# Fitting an antibody to a winged helix DNA-binding protein

The binder covers a largely acidic loop and its flanking helices on a winged helix DNA-binding protein, along with nearby strands bearing arginine and tyrosine.

Target sequence: MGQRDETTGFQRDILCVLCGLEDPKGMEIQSELEEYYGSDVLHARVYQNLDSLVERGLVEKGERDSRTNYYRITDAGREAIEDVVAWKRTYTEDLEADPV

Starting antibody Fv: VH: EVQLVESGGGLVQPGGSLRLSCAASGFSISIDVMNWVRQAPGKGLEWVGEIYLSNDEVTTHYAESVKGRFTISRDDSKNSLYLQMNSLKTEDTAVYYCARAKRVSLLGPGKTGGMNPWGQGTTVTVSS VL: DIVMTQTPLSLSVTPGQPASISCKSSQSLLDSDGDTWLNWVLQKPGQSPQRLIYEASIRSSGVPDRFSGSGSGTDFTLKISRVEAEDVGVYYCMQNLNPPTFGQGTKLEIK

Backbone model:
């Protein structure tokens, strides 16, 4: 499925975070991204992009309680981020050679 | 396919030592909370201890029943978890499981969604 | 340590009938973020434990929807809407708010 070109860098960062965490809330995803970027991330930006990923079948949304949801990467989402990582590795393998 | 495989169990005399290993495959243990849990014959589950990274430092916690006698360690290059058991007592006789707990956040004190998966267990018998 | 108390300790259930297991904690499992740190674990005969439910009500992947968890604070319930033969085993509640502790277990058998 040739949809990796349709995801934004921000959406790929969300998928990456979801690979490593157990069903986080949107606020927990937001906090991970803010730590990585070193700057604030708008709440609305996180939730709009999570909803987009849910609509595309890359992320699943479930209920924790009446006010909050959890988010879970799907098999399709895992494939999408794995493909992106593999593609980026094609160009970055020389970084591992560690020139002095 | 995520798997955990324990090994190193056996028969040992009271006062002896034993080292258990847990090999992980299908995931990296580097960001997870890794646990040891034991089950004495015919009894329920008892948590033994945990290990994870907090603020780039290794953090461990132990049940009071094993504190000072057991040490949990890990080797990320081998994707493996270890339990060093010293000064063993007959009440340490149990099946020992390792278990992964994925974190809900890498920030803060190791909050997780509980233990999943569990390994198959390795049996430790402490007997004269 | 947080003490976890399960009732009943043993159940015998006719296949197709519902089952309910209660778990009570010695202190609230609700954290300052509003999350509840209660898990349900099943150990089938001769097998290692497997997680069924975490955060009181979230089903693990692959767990049938006939299993449901509810409750908050100190009182929690696991329900099986229609018991099947494969559900036989010992059910433990576990808290992971503090260092983890388990209930005594509830043995489920088929009549």
């Amino acid at each position: 499925m040739g949809q990796r070109d349709e995801t934004t860098g921000f959406q790929r960062d969300i998928l990456c975070v979801l690979c490593g965490l157990e069903d986080p809330k949107g606020m927990e995803i937001q906090s991970e991204l803010e730590e990585y970027y070193g700057s604030d991330v708008l709440h609305a930006r996180v939730y709009q992009n999570l909803d987009s990923l849910v609509e595309r079948g890359l992320v699943e949304k479930g209920e924790r309680d009446s006010r909050t949801n959890y988010y879970r990467i799907t098999d399709a989402g895992r494939e999408a981020i794995e493909d992106v990582v593999a593609w980026k590795r094609t160009y970055t393998e020389d970084l591992e050679a560690d020139p002095v | 396919e995520v798997q955990l495989v324990e090994s190193g169990g056996g028969l040992v005399q009271p006062g002896g030592s034993l080292r258990l290993s847990c090999a992980a495959s299908g995931f990296s243990i580097s960001i997870d909370v890794m646990n040891w849990v034991r089950q004495a014959p015919g009894k329920g589950l008892e948590w033994v201890g945990e290990i994870y990274l907090s603020n780039d430092e290794v953090t461990t916690h132990y049940a009071e029943s094993v504190k000072g006698r057991f040490t949990i360690s890990r080797d990320d290059s081998k994707n493996s978890l270890y339990l060093q058991m010293n000064s063993l007592k007959t009440e340490d006789t149990a099946v020992y499981y390792c278990a992964r707990a994925k974190r809900v956040s890498l920030l803060g004190p190791g909050k997780t969604g509980g233990m999943n998966p569990w390994g198959q267990g390795t049996t430790v018998t402490v007997s004269s | 340590d947080i003490v976890m108390t399960q009732t009943p300790l043993s159940l015998s259930v006719t296949p197709g009938q519902p089952a309910s297991i209660s778990c009570k904690s010695s202190q609230s499992l609700l954290d300052s973020d509003g999350d509840t740190w209660l898990n349900w674990v099943l150990q089938k005969p001769g097998q290692s434990p497997q997680r069924l439910i975490y955060e009181a009500s979230i089903r693990s992947s692959g767990v049938p929807d006939r299993f449901s968890g509810s409750g908050s604070g100190t009182d929690f319930t696991l329900k099986i809407s229609r018991v099947e033969a494969e559900d036989v085993g010992v059910y433990y509640c576990m808290q992971n708010l503090n260092p983890p502790t388990f209930g005594q277990g509830t043995k489920l058998e088929i009549k």

All structures and outcomes here are computed predictions, untested by experiment. H: and L: mark the antibody's heavy and light chains, and unprefixed residues belong to the target. Numbering is sequential along each chain. Each variant is compared with the parent sequence, the best design so far, which changes only where stated.

## 1. H:K102V, H:V104K, H:L106P, L:D35Y

In CDR-H3, H:K102 hydrogen-bonds to the C19 backbone, H:V104 grazes the target loop, and H:L106 contacts L21 and bonds to E32 through its backbone. In CDR-L1, L:D35 forms a salt bridge with K25. How do these substitutions alter recognition?

Result: Predicted recognition worsens greatly, and no reliable binding pose emerges. Proline's missing backbone NH or the lost aspartate charge could contribute.

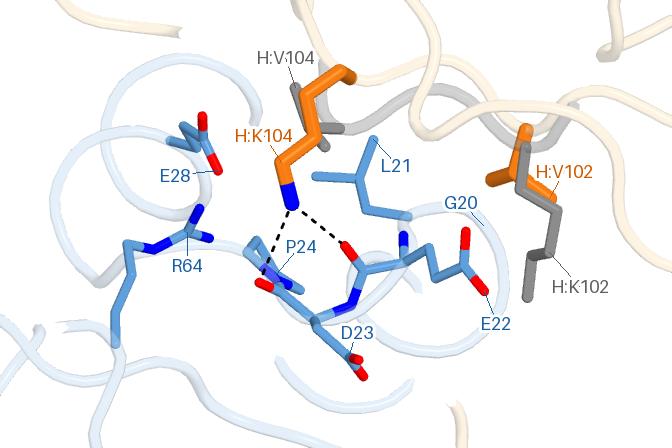
H:K102V and H:V104K near E22 and E28, with old side chains gray, new ones orange and target residues blue. These views use one predicted model apiece and draw its polar contacts as dashes; only those that persist from model to model count as bonds in the text.

## 2. H:V104H

H:V104 only brushes L21, E22, P24 and E28. What is the binding outcome with histidine?

Result: Predicted binding is severely impaired. Histidine rests against E28 and hydrogen-bonds to it, so its contacts do not explain the loss.

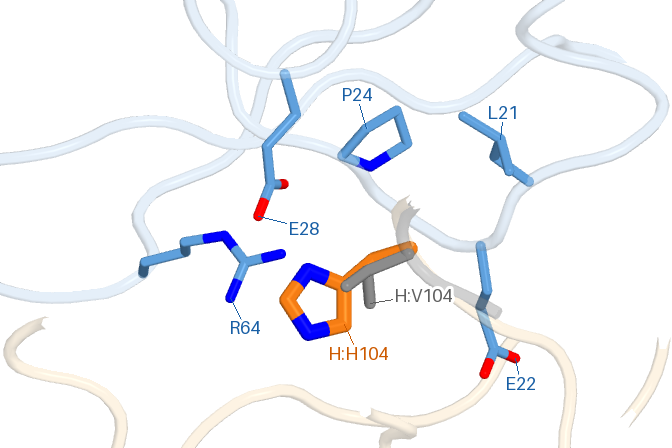
H:V104H beside L21, E22, P24 and E28.

## 3. H:L107Y

H:L107, in CDR-H3, lies against helix residues S31, E32 and E35. How does tyrosine compare?

Result: Its predicted affinity falls far short of the parent's. No dependable pose is found, perhaps because a bulky ring fits this helix surface poorly.

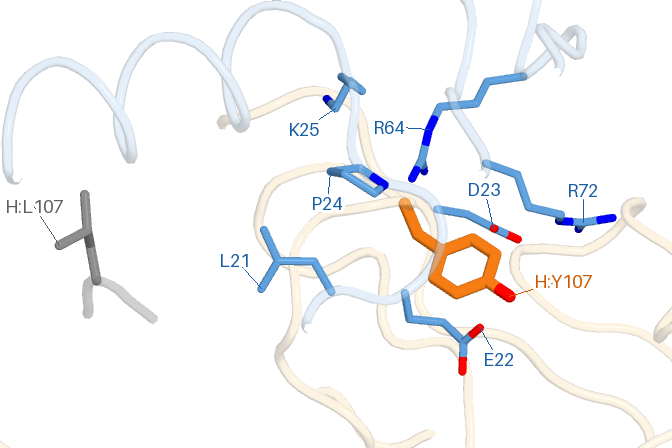
H:L107Y overlaid on the parent's pose, with target residues L21 to K25.

## 4. H:K102Y, H:V104Y, H:L107F, L:D33R

H:K102 bonds to C19 and H:L107 meets the helix, while H:V104 skims the loop and L:D33 skims K25. Would this variant be a step backward?

Result: Yes, modelled binding worsens sharply, leaving the pose uncertain. Three new rings may crowd CDR-H3, and arginine may repel K25.

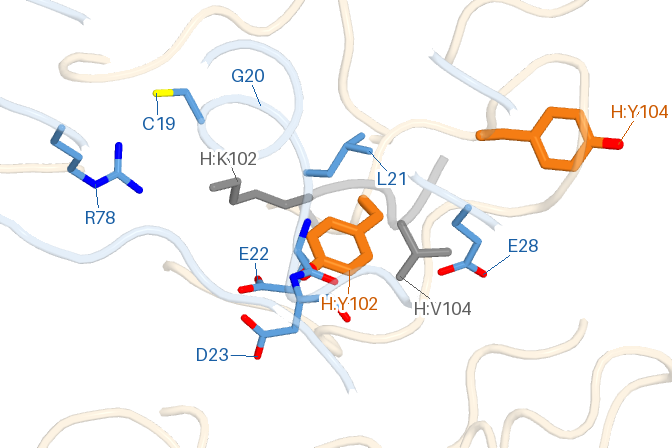
H:K102Y and H:V104Y overlaid on the parent's pose near C19, E22 and E28.

## 5. H:K102N, H:L107K, L:D33W, L:I58Q

H:K102 holds the C19 backbone, H:L107 touches the helix, L:D33 lies near K25, and L:I58 in CDR-L2 rests on R64 and Y70. How does recognition change?

Result: Recognition is predicted to be much poorer, with no convincing pose. Making two nonpolar contact residues polar is one possible cause.

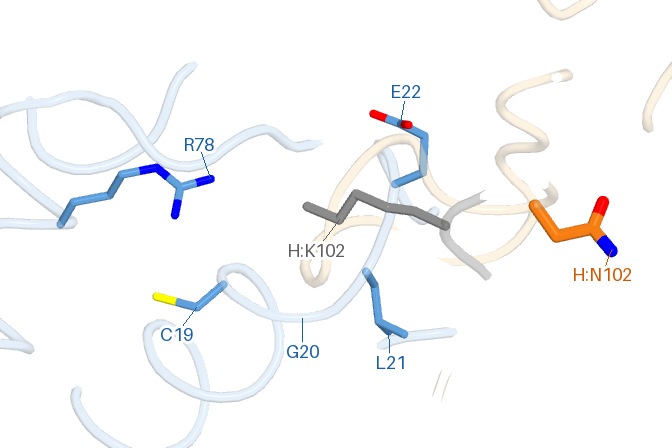
H:K102N overlaid on the parent's pose near C19, L21 and R78.

## 6. H:K102Y

Besides bonding to C19, H:K102 lies along L21 and E22, close to the similarly charged R78. What does tyrosine alone do to binding?

Result: Computed binding is badly impaired, and the antibody cannot be placed reliably. A flexible, positive hydrogen-bond donor seems to suit this site despite R78.

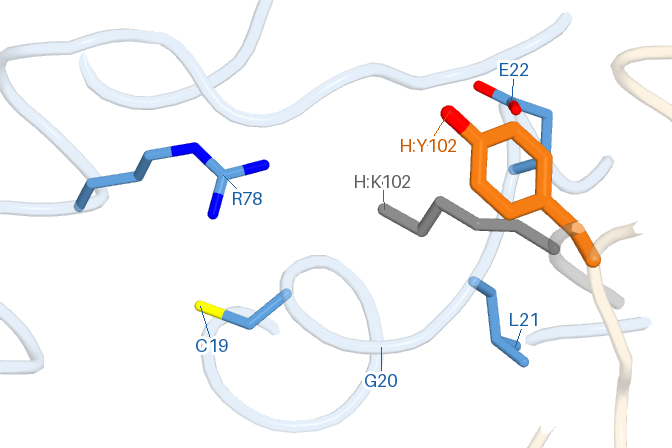
H:K102Y overlaid on the parent's pose near C19, E22 and R78.

## 7. H:G113R

H:G113, in CDR-H3, scarcely reaches E22. How does arginine compare in affinity?

Result: It is predicted to outperform glycine, and the variant becomes the parent sequence. Arginine hydrogen-bonds to the D23 backbone and settles against E22, which L:Y54 no longer leans on. Reaching the loop backbone plausibly supplies the gain.

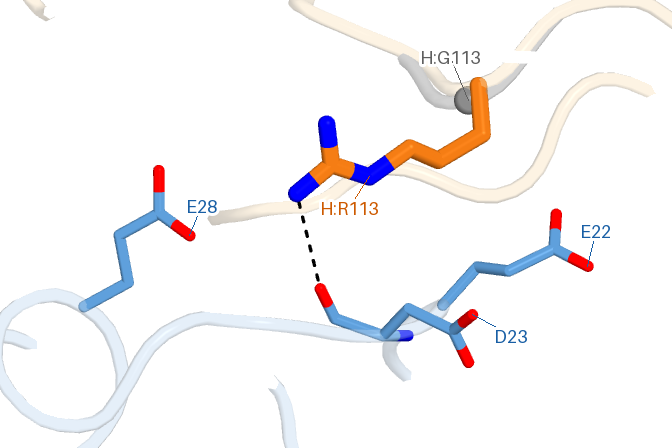
H:G113R beside E22, D23 and E28.

## 8. H:K102Q, H:S105K, L:D33W, L:E55Y

H:K102 and H:S105 hydrogen-bond to C19 and E32 respectively, L:D33 grazes K25, and L:E55 in CDR-L2 forms a salt bridge with R64. Is replacing them a setback?

Result: Yes, predicted binding drops steeply, and no clear pose remains. Disturbing several polar contacts together may be responsible.

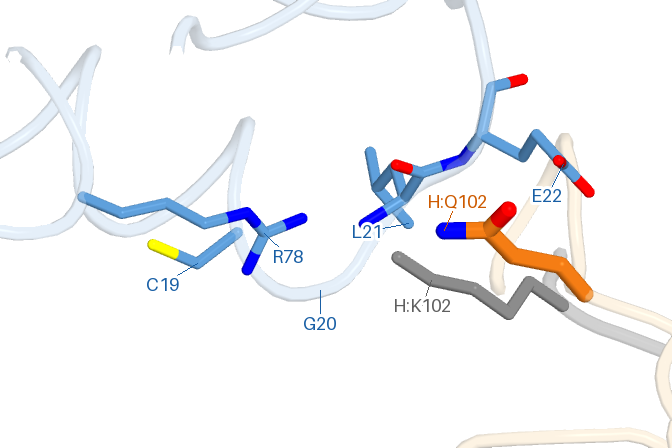
H:K102Q overlaid on the parent's pose near C19, L21 and R78.

## 9. H:V104A, H:R113D, L:E55D, L:A56P

H:V104 now rests on E28, H:R113 engages E22 and D23, and L:E55 pairs with R64. L:A56 makes no lasting contact. How is recognition affected?

Result: Modelled recognition deteriorates greatly, with no trustworthy pose. Aspartate at H:113 could repel the acidic loop, although its effect is not isolated.

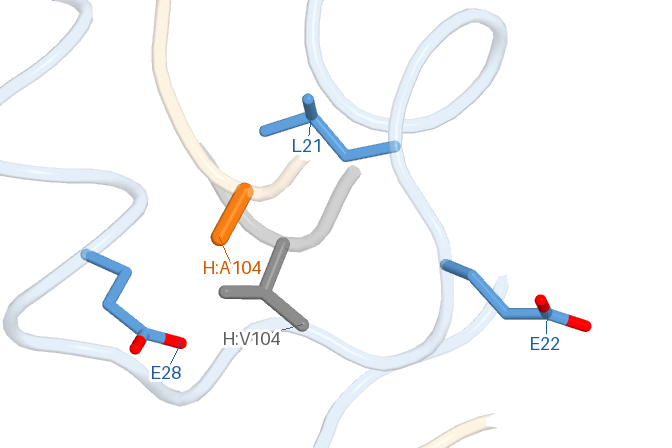
H:V104A overlaid on the parent's pose near L21, E22 and E28.

## 10. L:W37Y

L:W37, in CDR-L1, has no consistent target contact. What is the outcome with tyrosine?

Result: Predicted binding improves, and the substitution is carried forward. Tyrosine makes no lasting contact either, but H:V104 gains packing against P24, and H:K111 forms a salt bridge with E28 while approaching the positive K25. The smaller ring may let CDR-H3 settle differently.

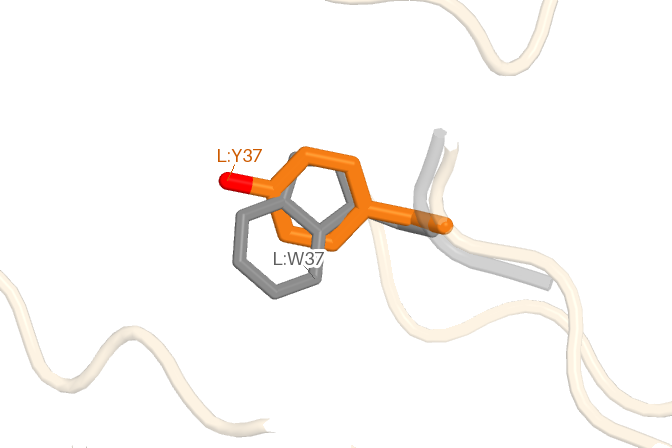
The L:W37Y site, with no target residue near enough to show.

## 11. H:R113N

H:R113 touches E22 and bonds to the D23 backbone, close to the positive R64. How does asparagine compare?

Result: It closely matches the parent in predicted affinity and is not adopted. Asparagine bonds to the E22 backbone, while H:V104 loses P24 and L:Y54 loses its bond to R72. A backbone hydrogen bond may matter more here than charge.

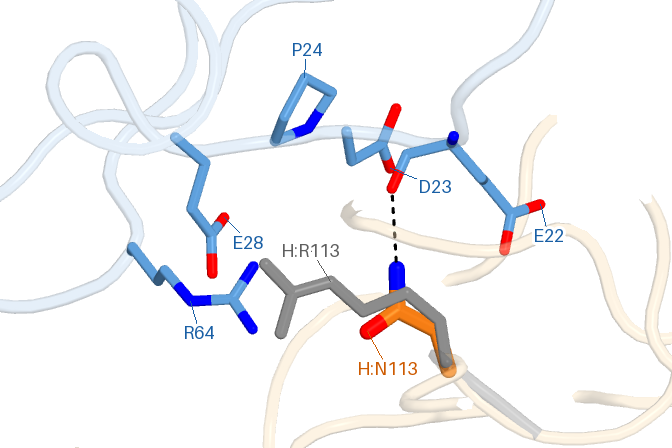
H:R113N near E22, D23 and R64.

## 12. L:I58W

L:I58 sits against R64 and Y70 on the target's strands. Would tryptophan be a step backward?

Result: No, the prediction is more like standing still, so isoleucine stays. Tryptophan covers G62, E63, Y70 and R72 but gives up R64, and H:R113 adds contacts with E22 and D23. This surface appears to accept either hydrophobic side chain.

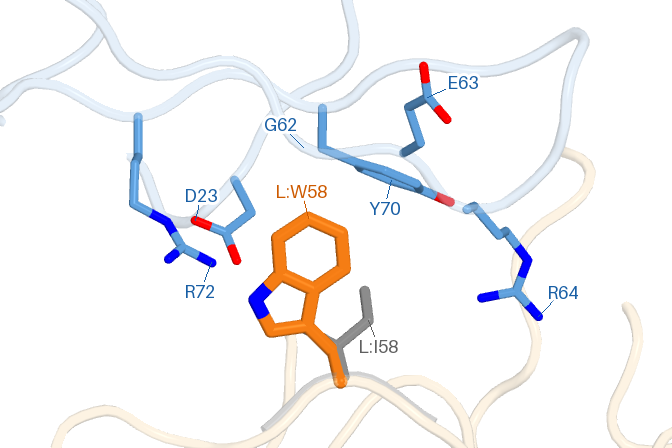
L:I58W among G62, E63, R64, Y70 and R72.

## 13. H:N55G, H:K102R, H:V104H, L:P99L

H:K102 contacts C19 and L21, and H:V104 rests on P24 and E28. H:N55 in CDR-H2 and L:P99 in CDR-L3 lack persistent contacts. How does this combination alter recognition?

Result: Predicted recognition improves, and all four substitutions enter the parent sequence. H:R102 keeps the C19 bond and leans on E22, H:H104 bonds to E28, and H:G55 and L:L99 remain outside the interface. H:R113 gains a bond to the E22 backbone. H:K111 loses both its E28 salt bridge and its unfavorable proximity to K25.

Since H:V104H alone fares badly in the starting design, its effect apparently depends on the surrounding sequence. No single substitution can be credited.

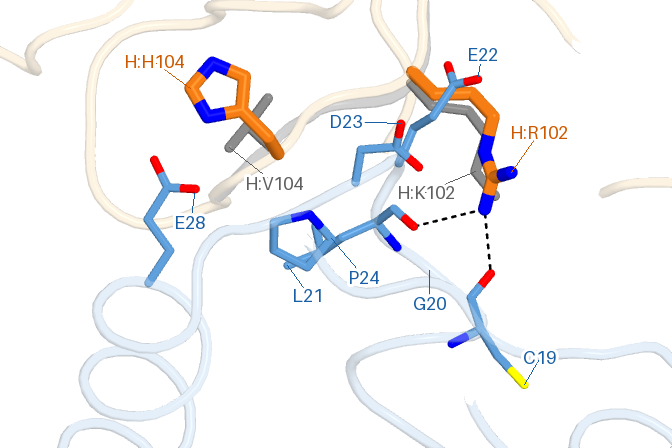
H:K102R and H:V104H near C19, E22 and E28.

## 14. H:E57T

H:E57, in CDR-H2, does not regularly meet the target. What does threonine do to binding?

Result: Computed binding is essentially unchanged, and glutamate stays. Threonine also lacks contacts, which probably explains the indifference.

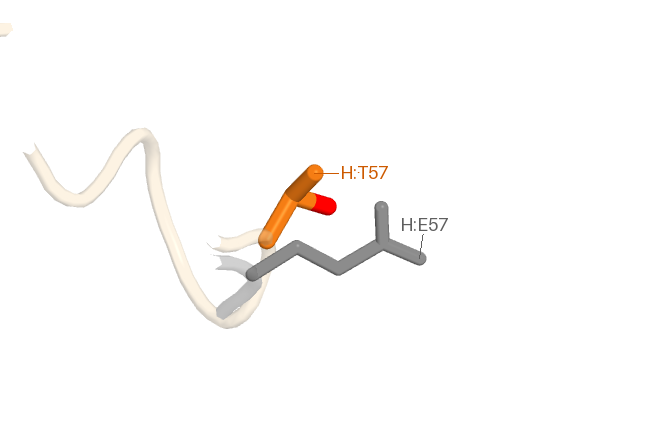
The H:E57T site, with no target residue near enough to show.

## 15. H:R102K

H:R102 bonds to the C19 backbone and touches E22, near R78. How does a return to lysine compare?

Result: Expected affinity is about level, and arginine is retained. Lysine makes the same C19 and E22 contacts, suggesting that H:K102R contributes little to the gain in variant 13.

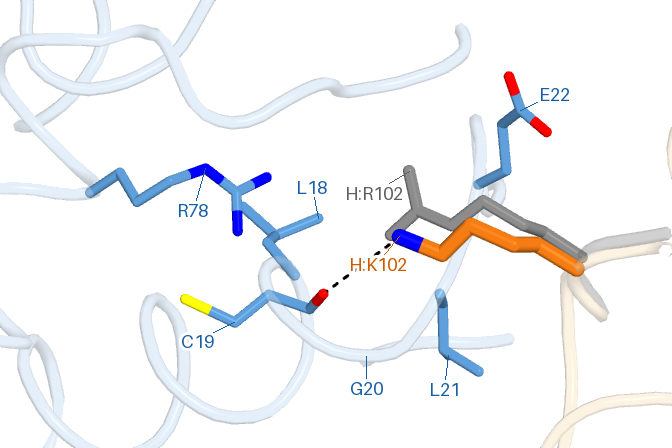
H:R102K beside C19, E22 and R78.

## 16. H:S105T, H:R113F, L:Y54I, L:E55L

H:S105 bonds to E32, H:R113 to the loop backbone, and framework residue L:Y54 to D23 and R72. L:E55 pairs with R64. Does this variant lose ground?

Result: Yes, predicted binding is far worse, with no credible pose. Three of the new side chains cannot form the original polar bonds, a likely cause.

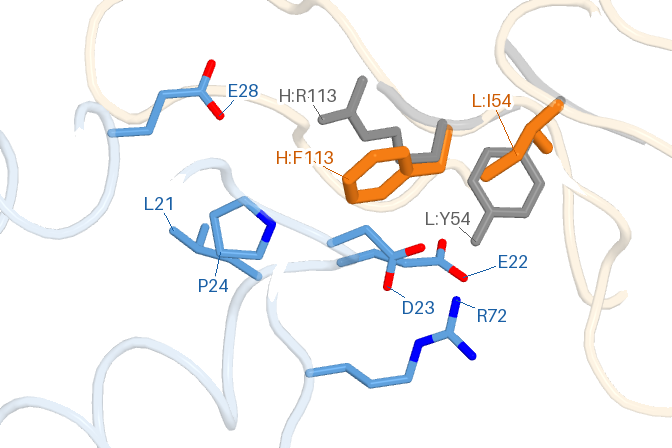
H:R113F and L:Y54I overlaid on the parent's pose near E22, D23 and R72.

## 17. H:R102K, H:L106I, H:L107H, L:E55D

H:R102 contacts C19 and E22, H:L106 touches L21 and E32, H:L107 lies along the helix, and L:E55 pairs with R64. What happens to recognition?

Result: Modelled recognition worsens greatly. All four positions keep their partners, so the contacts leave this unexplained. H:R102K is neutral alone, which points toward the other substitutions or their combination.

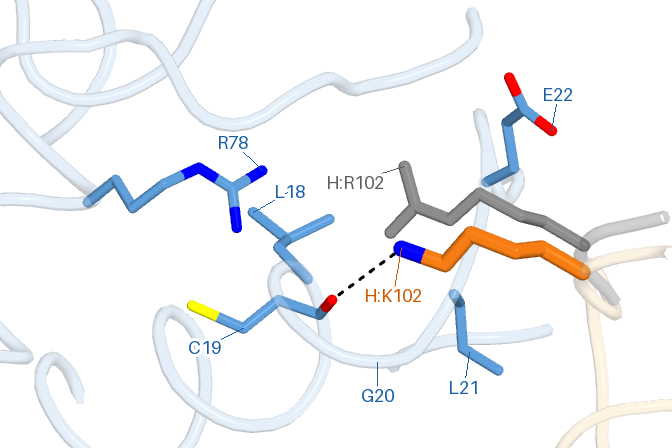
H:R102K with C19, L21, E22 and R78.

## 18. H:R113K

H:R113 rests on E22 and bonds to the backbones of E22 and D23. What is the binding outcome with lysine?

Result: Predicted binding is severely impaired. Lysine keeps these contacts, but the antibody shifts. H:I31 leaves G20, H:R102 loses its C19 bond, and H:R103 loses its backbone pairing with E22. New contacts, including H:L106 with G20 and H:L107 with Y36, apparently cannot compensate.

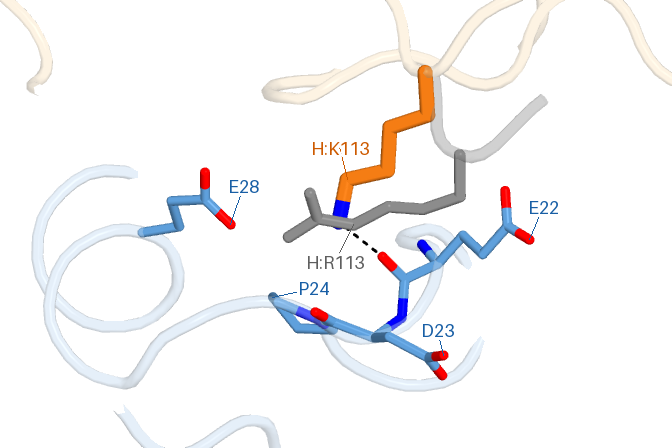
H:R113K beside E22, D23, P24 and E28.

## What does this target want from a binder?

The best design is variant 13, predicted to bind far better than the start. It carries H:N55G, H:K102R, H:V104H, H:G113R, L:W37Y and L:P99L.

Final sequence: VH: EVQLVESGGGLVQPGGSLRLSCAASGFSISIDVMNWVRQAPGKGLEWVGEIYLSGDEVTTHYAESVKGRFTISRDDSKNSLYLQMNSLKTEDTAVYYCARARRHSLLGPGKTRGMNPWGQGTTVTVSS VL: DIVMTQTPLSLSVTPGQPASISCKSSQSLLDSDGDTYLNWVLQKPGQSPQRLIYEASIRSSGVPDRFSGSGSGTDFTLKISRVEAEDVGVYYCMQNLNLPTFGQGTKLEIK

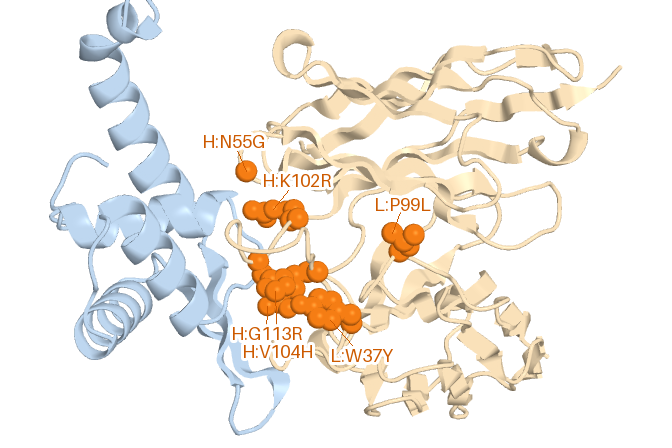
The final complex, with the target pale blue, the binder pale orange and side chains that differ from the start as orange spheres.

The predictions favor a CDR-H3 that hydrogen-bonds to the target backbone at C19, E22 and D23. That means lysine or arginine at H:102, arginine or asparagine at H:113, and intact backbone pairing by H:R103. Along the helix, the favored design bonds H:H104 to E28 and H:S105 to E32, with leucines packing at H:106 and H:107. The histidine appears acceptable only in a suitable sequence context.

On the light chain, the models favor keeping acidic L:D35 and L:E55 opposite K25 and R64, L:R51 opposite E22, and L:Y54 bonded to D23 and R72. Isoleucine or tryptophan serves at L:58, and tyrosine is preferred over tryptophan at L:37, outside the direct interface.

The predictions argue against tyrosine at H:102 or H:107, against lysine at H:113 despite its conserved charge, and against removing several polar contacts at once.